Student: The target is 6,7-dimethyl-8-ribityllumazine synthase from Parvularculaceae.

Target sequence: MRSDALQQADDGAHDGHGLRVAVVQTRWNEEIIAMLRDACLATLREQGVKKIDTLTIPGAYEFPLTCQALGQSGKYDAVIAIGCVIRGDTPHFDYVAGEAARGITDAALATGVPVIFGVLTVNTHEQAESRANPVKDNKGREFALAAIEMANLITTIKEA

Starting binder sequence: MKEFDNFDEFFDYTFEKFIDDLSAVMTLFQLLIVGVTEPEQPIYDKNDELVLLKLRKEGDKIIATFKKIER

Co-folded model of the target and the binder:
């Protein structure tokens, strides 16, 4: 059993039809990021999401402002932040990962638009590859499914 | 069982323990915040072992239960 939240899930939890999604990726670790992004985009399309906008930012430091701007725009039902920070390759690993996670949380709460923390935080390149690889952990798919589930849940709550 | 007063305390505690599945932890926290009563899911800890993480709110506090899963 993976990271899906089953308490509120039903047959439509991952139905992406009608959703508008922004996918923001970092520039670093391009091979890992490409695997995450490609799996994420493929999964979004597979689930029926037709409006998908992509952006590239320099690094994880830029997630808080970027994700908040996207959420405030009124154009998206979910934002997916895709990145990869590897201990030893990224100076100040704890600070970068922590600032991105806190900033993404702040952006989601401030805008009411879910922002998925799709940033790998690992100790080695082999771990990052294993998480991103579509025939291994395929985390990009999990990020896309989480985005759809959260967007649908928020819509349900707002219409209640 | 562990109590946290806010997101920062929850994040500081879980960051070191669940570094390899932080995205799942963050998603579970967001579900709690939007009103899911007791969201739970298995997550990987830093030793690649599965832990069932379950969250609930008690007033303004976040209550987390961690249970190892044998597979």
């Amino acid at each position: 059993m993976r990271s899906d939240a089953l308490q509120q899930a039903d047959d439509g939890a991952h139905d992406g039809h009608g959703l508008r999604v922004a996918v923001v990726q970092t520039r670093w670790n391009e091979e890992i990021i490409a695997m995450l992004r490609d799996a994420c985009l493929a999964t979004l399309r597979e689930q029926g999401v037709k409006k998908i906008d992509t952006l590239t930012i320099p690094g994880a430091y830029e997630f808080p402002l970027t994700c908040q701007a996207l959420g405030q725009s009124g154009k998206y039902d979910a934002v997916i932040a895709i990145g990869c920070v590897i201990r030893g390759d990224t100076p100040h690993f704890d600070y970068v990962a922590g600032e991105a996670a806190r900033g993404i949380t702040d952006a989601a709460l401030a805008t009411g638009v879910p922002v998925i923390f799709g940033v790998l935080t690992v100790n080695t390149h082999e771990q990052a590859e294993s998480r991103a690889n579509p025939v291994k952990d395929n985390k990009g798919r999990e990020f896309a499914l989480a985005a759809i589930e959260m967007a649908n849940l928020i819509t349900t709550i707002k219409e209640a | 069982m562990k109590e946290f007063d806010n997101f920062d305390e929850f994040f500081d505690y879980t960051f070191e323990k669940f570094i390899d599945d932080l995205s799942a932890v963050m998603t579970l926290f967001q579900l709690l915040i939007v009103g899911v009563t007791e969201p739970e899911q298995p997550i990987y800890d830093k030793n690649d072992e599965l832990v069932l993480l379950k969250l609930r709110k008690e007033g303004d506090k976040i209550i987390a239960t961690f249970k190892k899963i044998e597979r």

Tutor: The structures and the shifts in binding discussed here are all computed, not measured.

Student: What does T27V do in the binder's second helix?

Tutor: Predicted binding is essentially unchanged. T27 only grazes the target's A146, while valine brushes L6, I116, F117, A146 and M150. Replacing a hydroxyl with a methyl suits these nonpolar neighbors, but the contacts stay light. The starting sequence remains the working design.

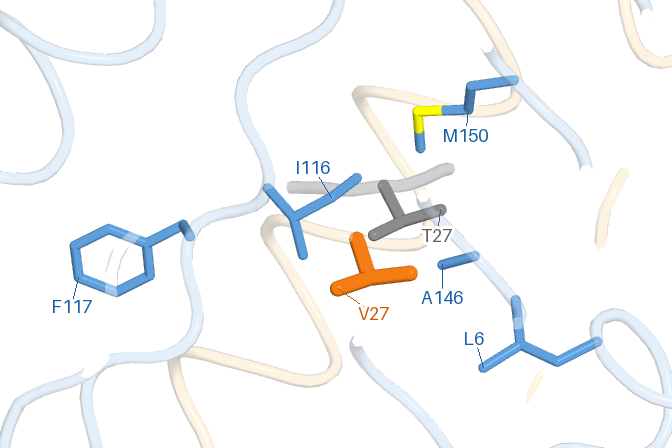
T27V near the target's L6, I116, F117, A146 and M150, with the old side chain in gray, the new one in orange and target residues in blue. Only one of the repeated predictions is pictured each time, with dashes for its possible hydrogen bonds; only those that persist from model to model count as bonds in the text.

Student: What about Y44W, in the second strand?

Tutor: The predicted effect is neutral. Tyrosine and tryptophan both rest against the target's R2. Either aromatic face can accommodate an arginine, and the larger ring finds no new partner, so Y44 stays.

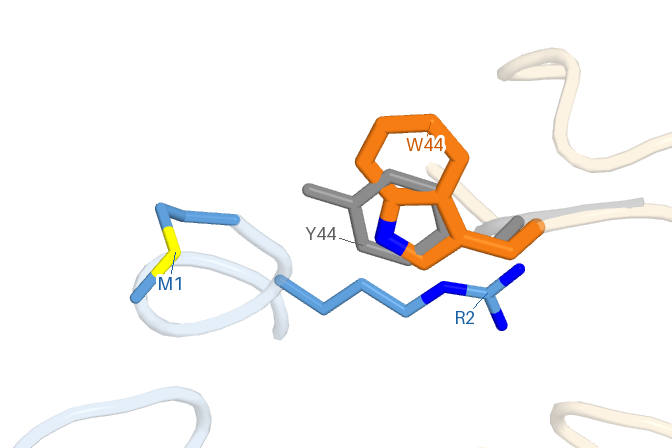
Y44W beside the target's M1 and R2.

Student: And D8E, in the first helix?

Tutor: It makes no appreciable difference to predicted binding. Both acids form a salt bridge with the target's R102, which suggests that the pairing tolerates a longer side chain. We keep D8.

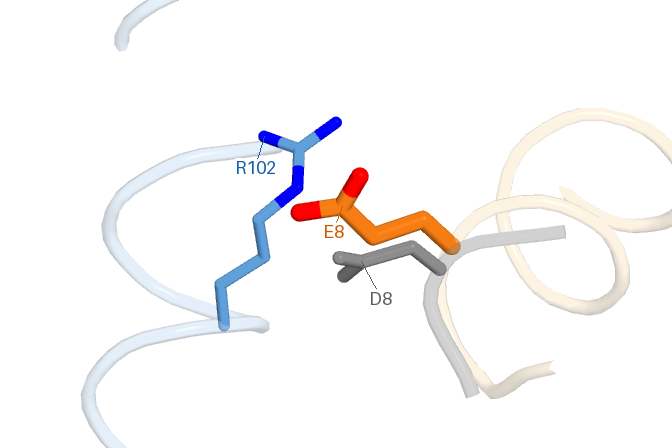
D8E with the target's R102.

Student: What happens with S23G, in the second helix?

Tutor: This mutant is predicted to bind about as tightly as the working design. Serine sits against the target's F117 and F143, whereas glycine just skims F117. The binder also shifts, bringing its F29 against the target's T105 and its E16 near the similarly charged D94. Gains and losses may cancel, and S23 stays.

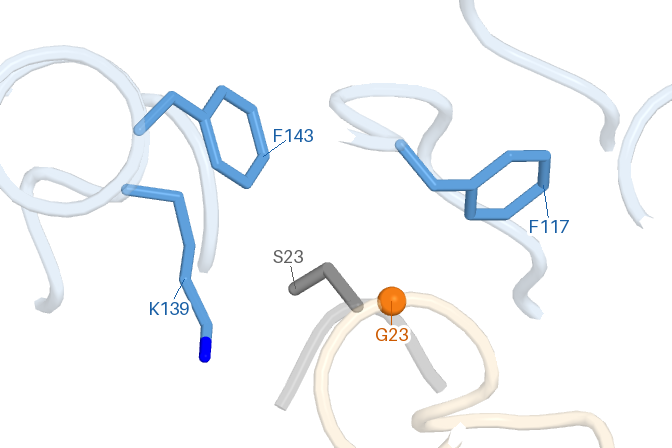
S23G among the target's F117, K139 and F143.

Student: How does F15K fare, in the first helix?

Tutor: The predicted stability of the complex hardly moves. The phenylalanine lies against the target's D94 and A97, while lysine makes only slight contact with G98. Losing that packing costs little, so the ring seems dispensable in this setting. Lysine brings no advantage either, and we leave it out.

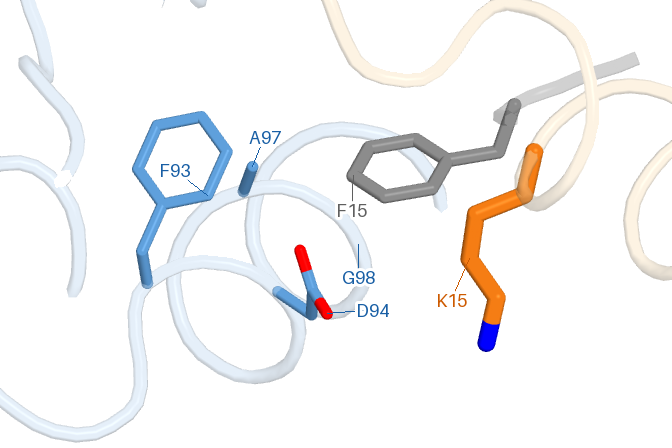
F15K near the target's F93, D94, A97 and G98.

Student: What does M26L do in the second helix?

Tutor: It is predicted to bind more tightly. Leucine fills the same nonpolar spot as methionine, against the target's A101 and F117. Nearby, the binder's S23 gains a hydrogen bond to the F117 backbone and its F29 settles on T105, although its E16 approaches the acidic D94. The branched, less flexible leucine may seat the helix better. M26L enters the working design.

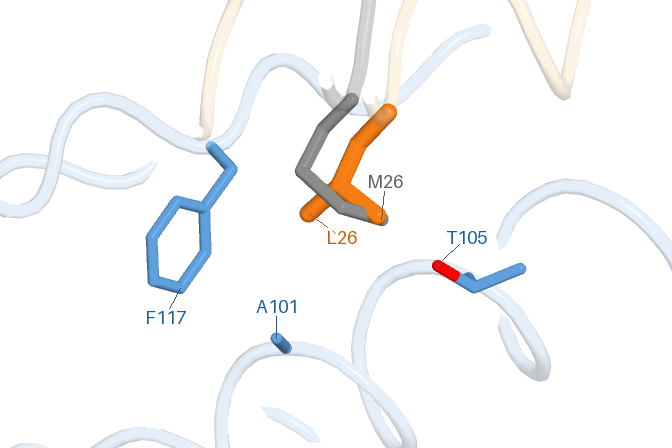
M26L with the target's A101, T105 and F117.

Student: And K17N, in the first helix?

Tutor: The predicted effect is negative. Neither side chain has a lasting contact with the target, so there is no direct explanation. The binder shifts: its F7 leaves the target's R102 and its L22 leaves T121, while its F15 and V34 pick up G98 and L153. Asparagine is less favorable in helices than lysine, which could disturb the binder's shape. K17 stays.

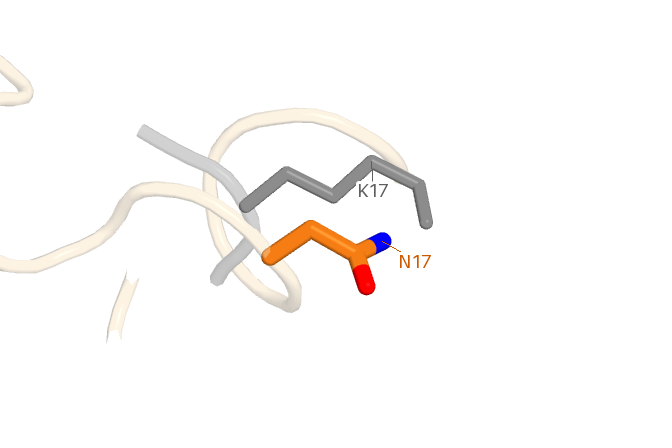
K17N, with no target residue close enough to be drawn.

Student: What about F7L, near the start of that helix?

Tutor: It is predicted to destabilize the complex substantially. F7 packs against the target's R102 and T105, and leucine holds on to neither. The binder's F11, a turn away, also loses G98 and A101. The large ring appears to provide reach and support its neighbor in a way the smaller leucine cannot. We keep F7.

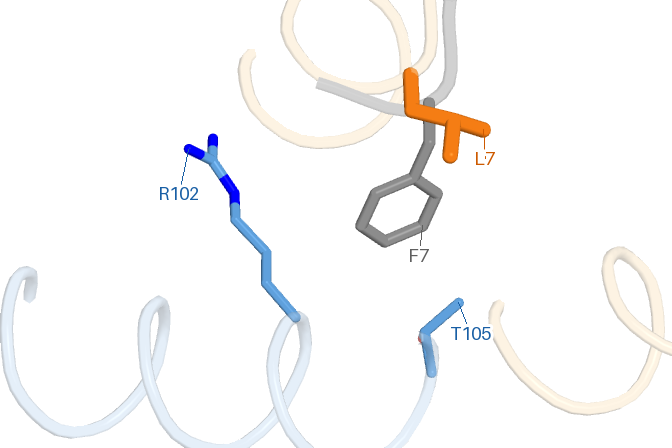
F7L beside the target's R102 and T105.

Student: How do F29A and I63K do together?

Tutor: This mutant is predicted to bind much more weakly. In the second helix, alanine gives up F29's packing on the target's T105. Position 63, in the fourth strand, has no stable target contact with either residue, though a charge there might upset the binder's fold. The binder's L22 also loses T121, and its S23 loses the hydrogen bond to F117. Either change could be responsible, and neither is kept.

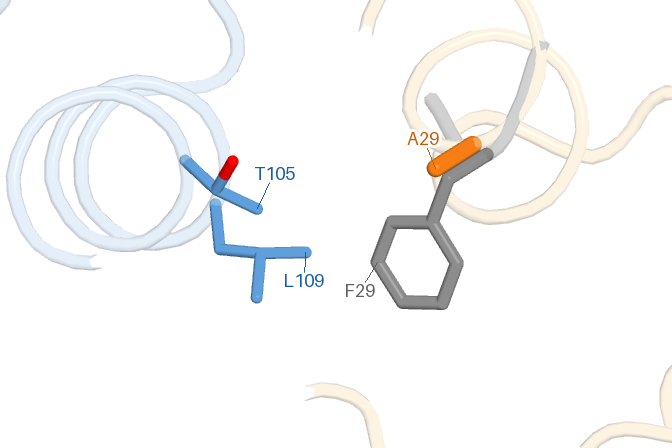
F29A near the target's T105 and L109.

Student: What does S23V do?

Tutor: Binding is predicted to weaken. Valine packs against the target's F117 and F143, but lacks the hydroxyl that lets serine hydrogen bond to the F117 backbone. Glycine lacks it too and was tolerated in the starting design, so the branched bulk of valine may be part of the problem. Serine stays.

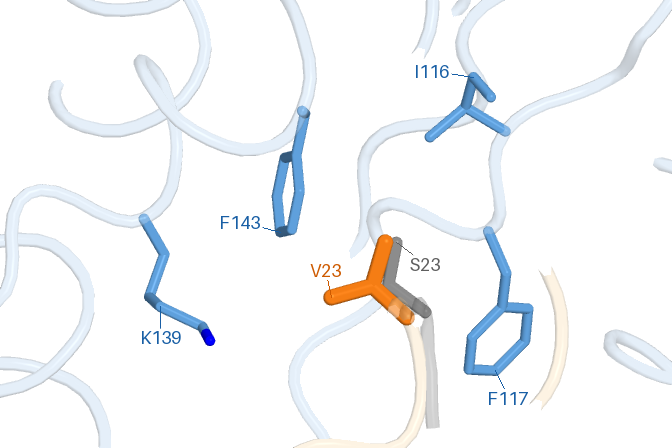
S23V among the target's I116, F117, K139 and F143.

Student: What if T27V is combined with Q30L, a turn along the second helix?

Tutor: The predicted effect is positive. T27 packs against the target's M150, while Q30 packs against A108 and hydrogen bonds to the V115 backbone. Afterward, V27 lightly touches I116 and A146, and L30 lightly touches A108, V115 and M150. The binder's S23 also loses its hydrogen bond.

These contacts do not readily explain the gain, though covering a nonpolar surface with nonpolar side chains may help. T27V alone was neutral, but that was before M26L, so we cannot credit Q30L alone. Both join the working design.

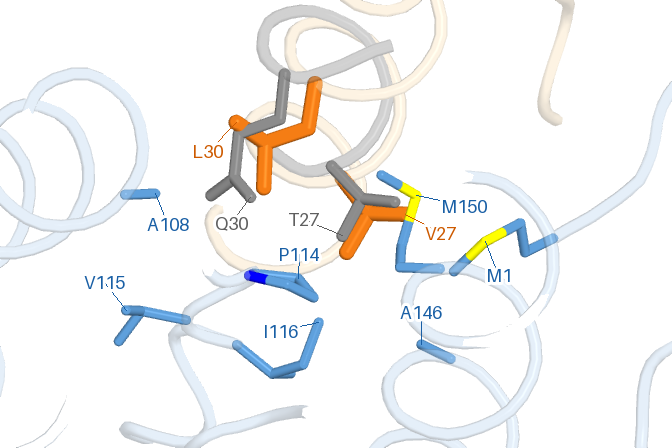
Q30L and T27V near the target's A108, V115, I116, A146 and M150.

Student: What about D21K with T37K, both in loops?

Tutor: Together they are predicted to destabilize the complex considerably. D21 forms a salt bridge with the target's K139, and lysine removes it, putting a positive charge where a negative one was paired. Position 37 has no persistent target contact before or after. The binder's S23 regains its hydrogen bond, to little avail. The charge reversal is the likelier cause, although it is not tested alone. Both changes are dropped.

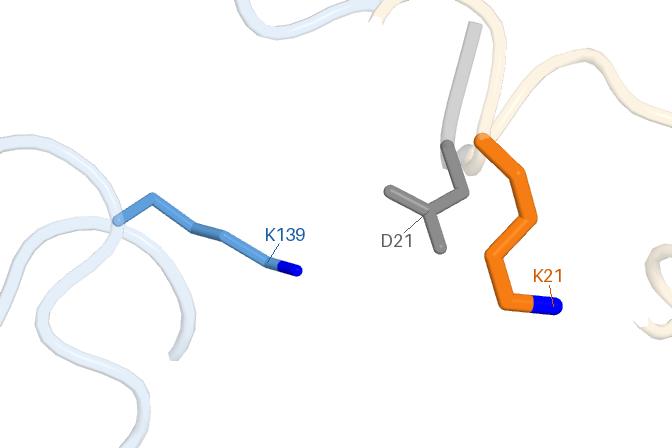
D21K with the target's K139.

Student: And D20T with Q41N?

Tutor: The predicted effect is strongly negative. In the loop after the first helix, D20 lies loosely against the target's T121, V122, Q127 and R131. Threonine makes a backbone hydrogen bond to R131 but has no charge to complement it. In the second strand, N41 loses Q41's faint contact with R2. Removing an acid beside an arginine may matter, but such light contacts do not settle the cause. We keep neither change.

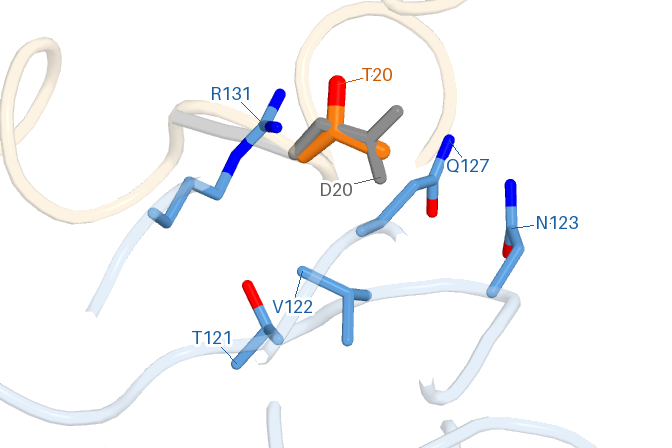
D20T near the target's T121, V122, N123, Q127 and R131.

Student: What happens with L31K, in the second helix?

Tutor: It is predicted to stabilize the complex. Leucine packs against the target's M150, and lysine preserves that contact while adding a salt bridge to E149. This seems to suit the edge of a nonpolar patch, where the hydrocarbon stem can pack and the charged tip can reach an acid.

The binder's V27 and L30 now sit firmly on M150 and A108, though its V34 leaves M150. Its S23 trades packing on F117 for the hydrogen bond to that residue's backbone. L31K goes into the working design.

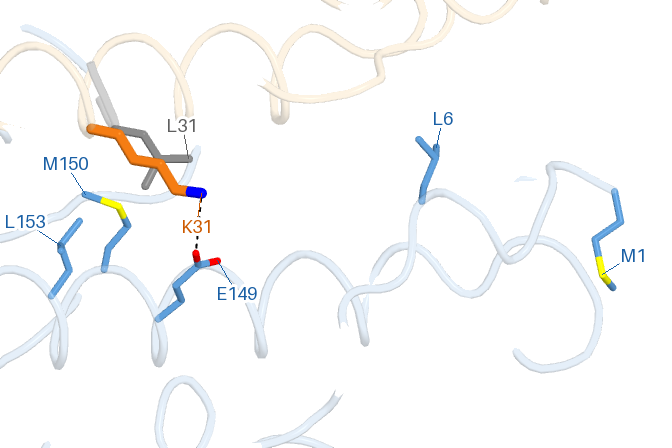
L31K with the target's E149, M150 and L153.

Student: How do F15I and V36Y fare together?

Tutor: The mutant is predicted to bind far more weakly. Isoleucine packs against the target's A101 instead of D94 and A97. In the loop after the second helix, tyrosine swaps valine's snug contact with L153 for glancing ones with L6, D10 and L153. The binder moves, gaining some packing elsewhere, but its D20 loses a salt bridge to R2, its F11 loses G98 and its L22 loses T121.

Tyrosine may be too bulky, or isoleucine may sit poorly in the helix. The earlier tolerance of lysine at position 15 does not tell us which. Neither change is retained.

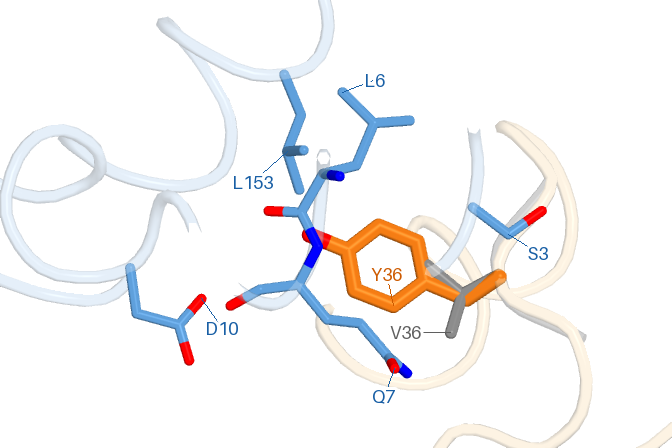
V36Y near the target's L6, D10 and L153, with the old binder laid onto the new pose.

Student: What does F7L do in the current working design?

Tutor: It is again predicted to weaken binding, though less severely. Leucine loses the ring's contact with the target's T105, and the binder's F11 again comes away from G98 and A101. Its F15 moves from D94 to A101. The repeated pattern suggests that F7 helps position this face of the helix, and it stays.

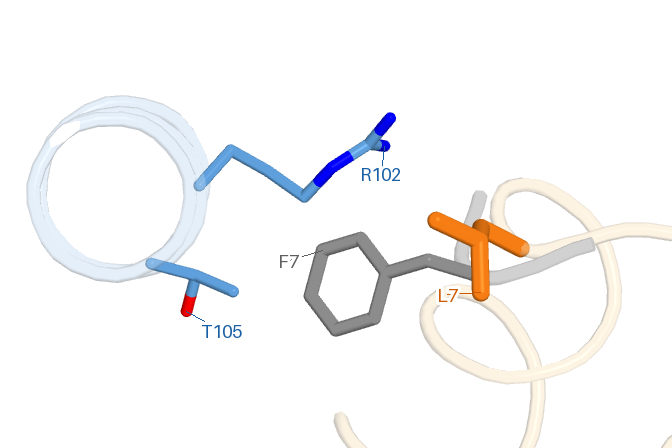
F7L in the working design, beside the target's R102 and T105.

Student: And D8E in this setting?

Tutor: The predicted effect is negligible. Glutamate preserves the salt bridge to the target's R102. The binder's F15 gains G98, while its L22 and P42 lose T121 and L6. Either acid seems to serve, and D8 remains.

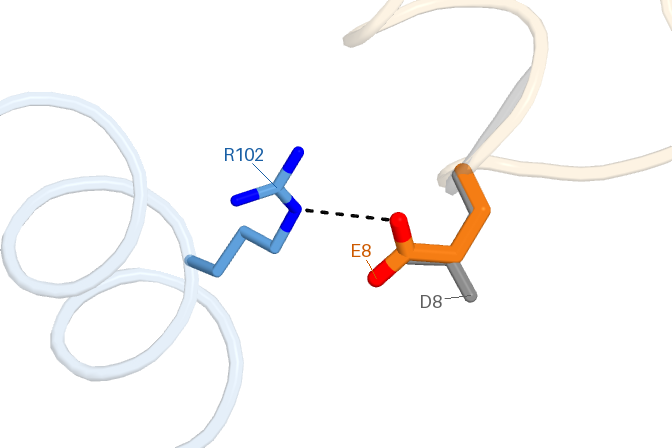
D8E in the working design, with the target's R102.

Student: Which design is best overall?

Tutor: The one carrying M26L, T27V, Q30L and L31K, all in the second helix. It is predicted to bind much more tightly than the starting design, and its modelled interface is a confident one.

Final binder sequence: MKEFDNFDEFFDYTFEKFIDDLSAVLVLFLKLIVGVTEPEQPIYDKNDELVLLKLRKEGDKIIATFKKIER

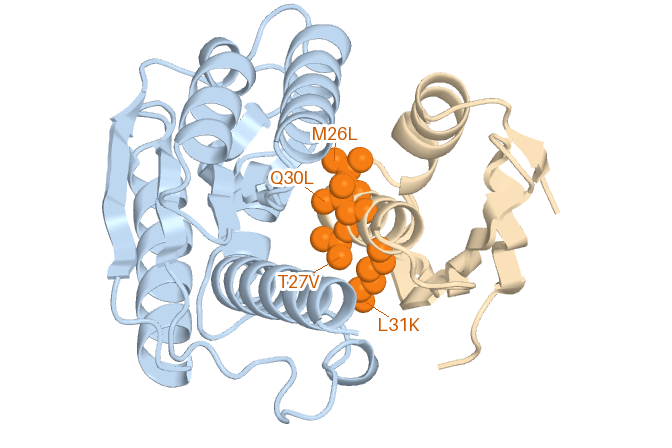
The final complex, with the target in pale blue, the binder in pale orange and the side chains that differ from the start as orange spheres.

Student: So what does this target want from a binder?

Tutor: The predictions favor a largely nonpolar second helix, with leucine at 26 against the target's A101 and F117, and V27 and L30, supported as a pair, against M150 and A108. The binder's L22, F29, I33, V34 and V36 extend that surface, though none is tested alone. Position 23 favors a small residue, with serine able to bond to the F117 backbone. In the first helix, position 7 favors phenylalanine against T105, with F11 packed alongside, while position 15 can do without its ring.

Around this packing, the predictions favor complementary charges: lysine at 31 for the target's E149, either acid at 8 together with D12 for R102, and probably D20 for R2 and R131 and D21 for K139. They disfavor leucine at 7, valine at 23 and asparagine at 17, even though that last position makes no steady contact. Removing the loop acids, trimming F29 or enlarging V36 also looks risky, although each is seen only alongside another change.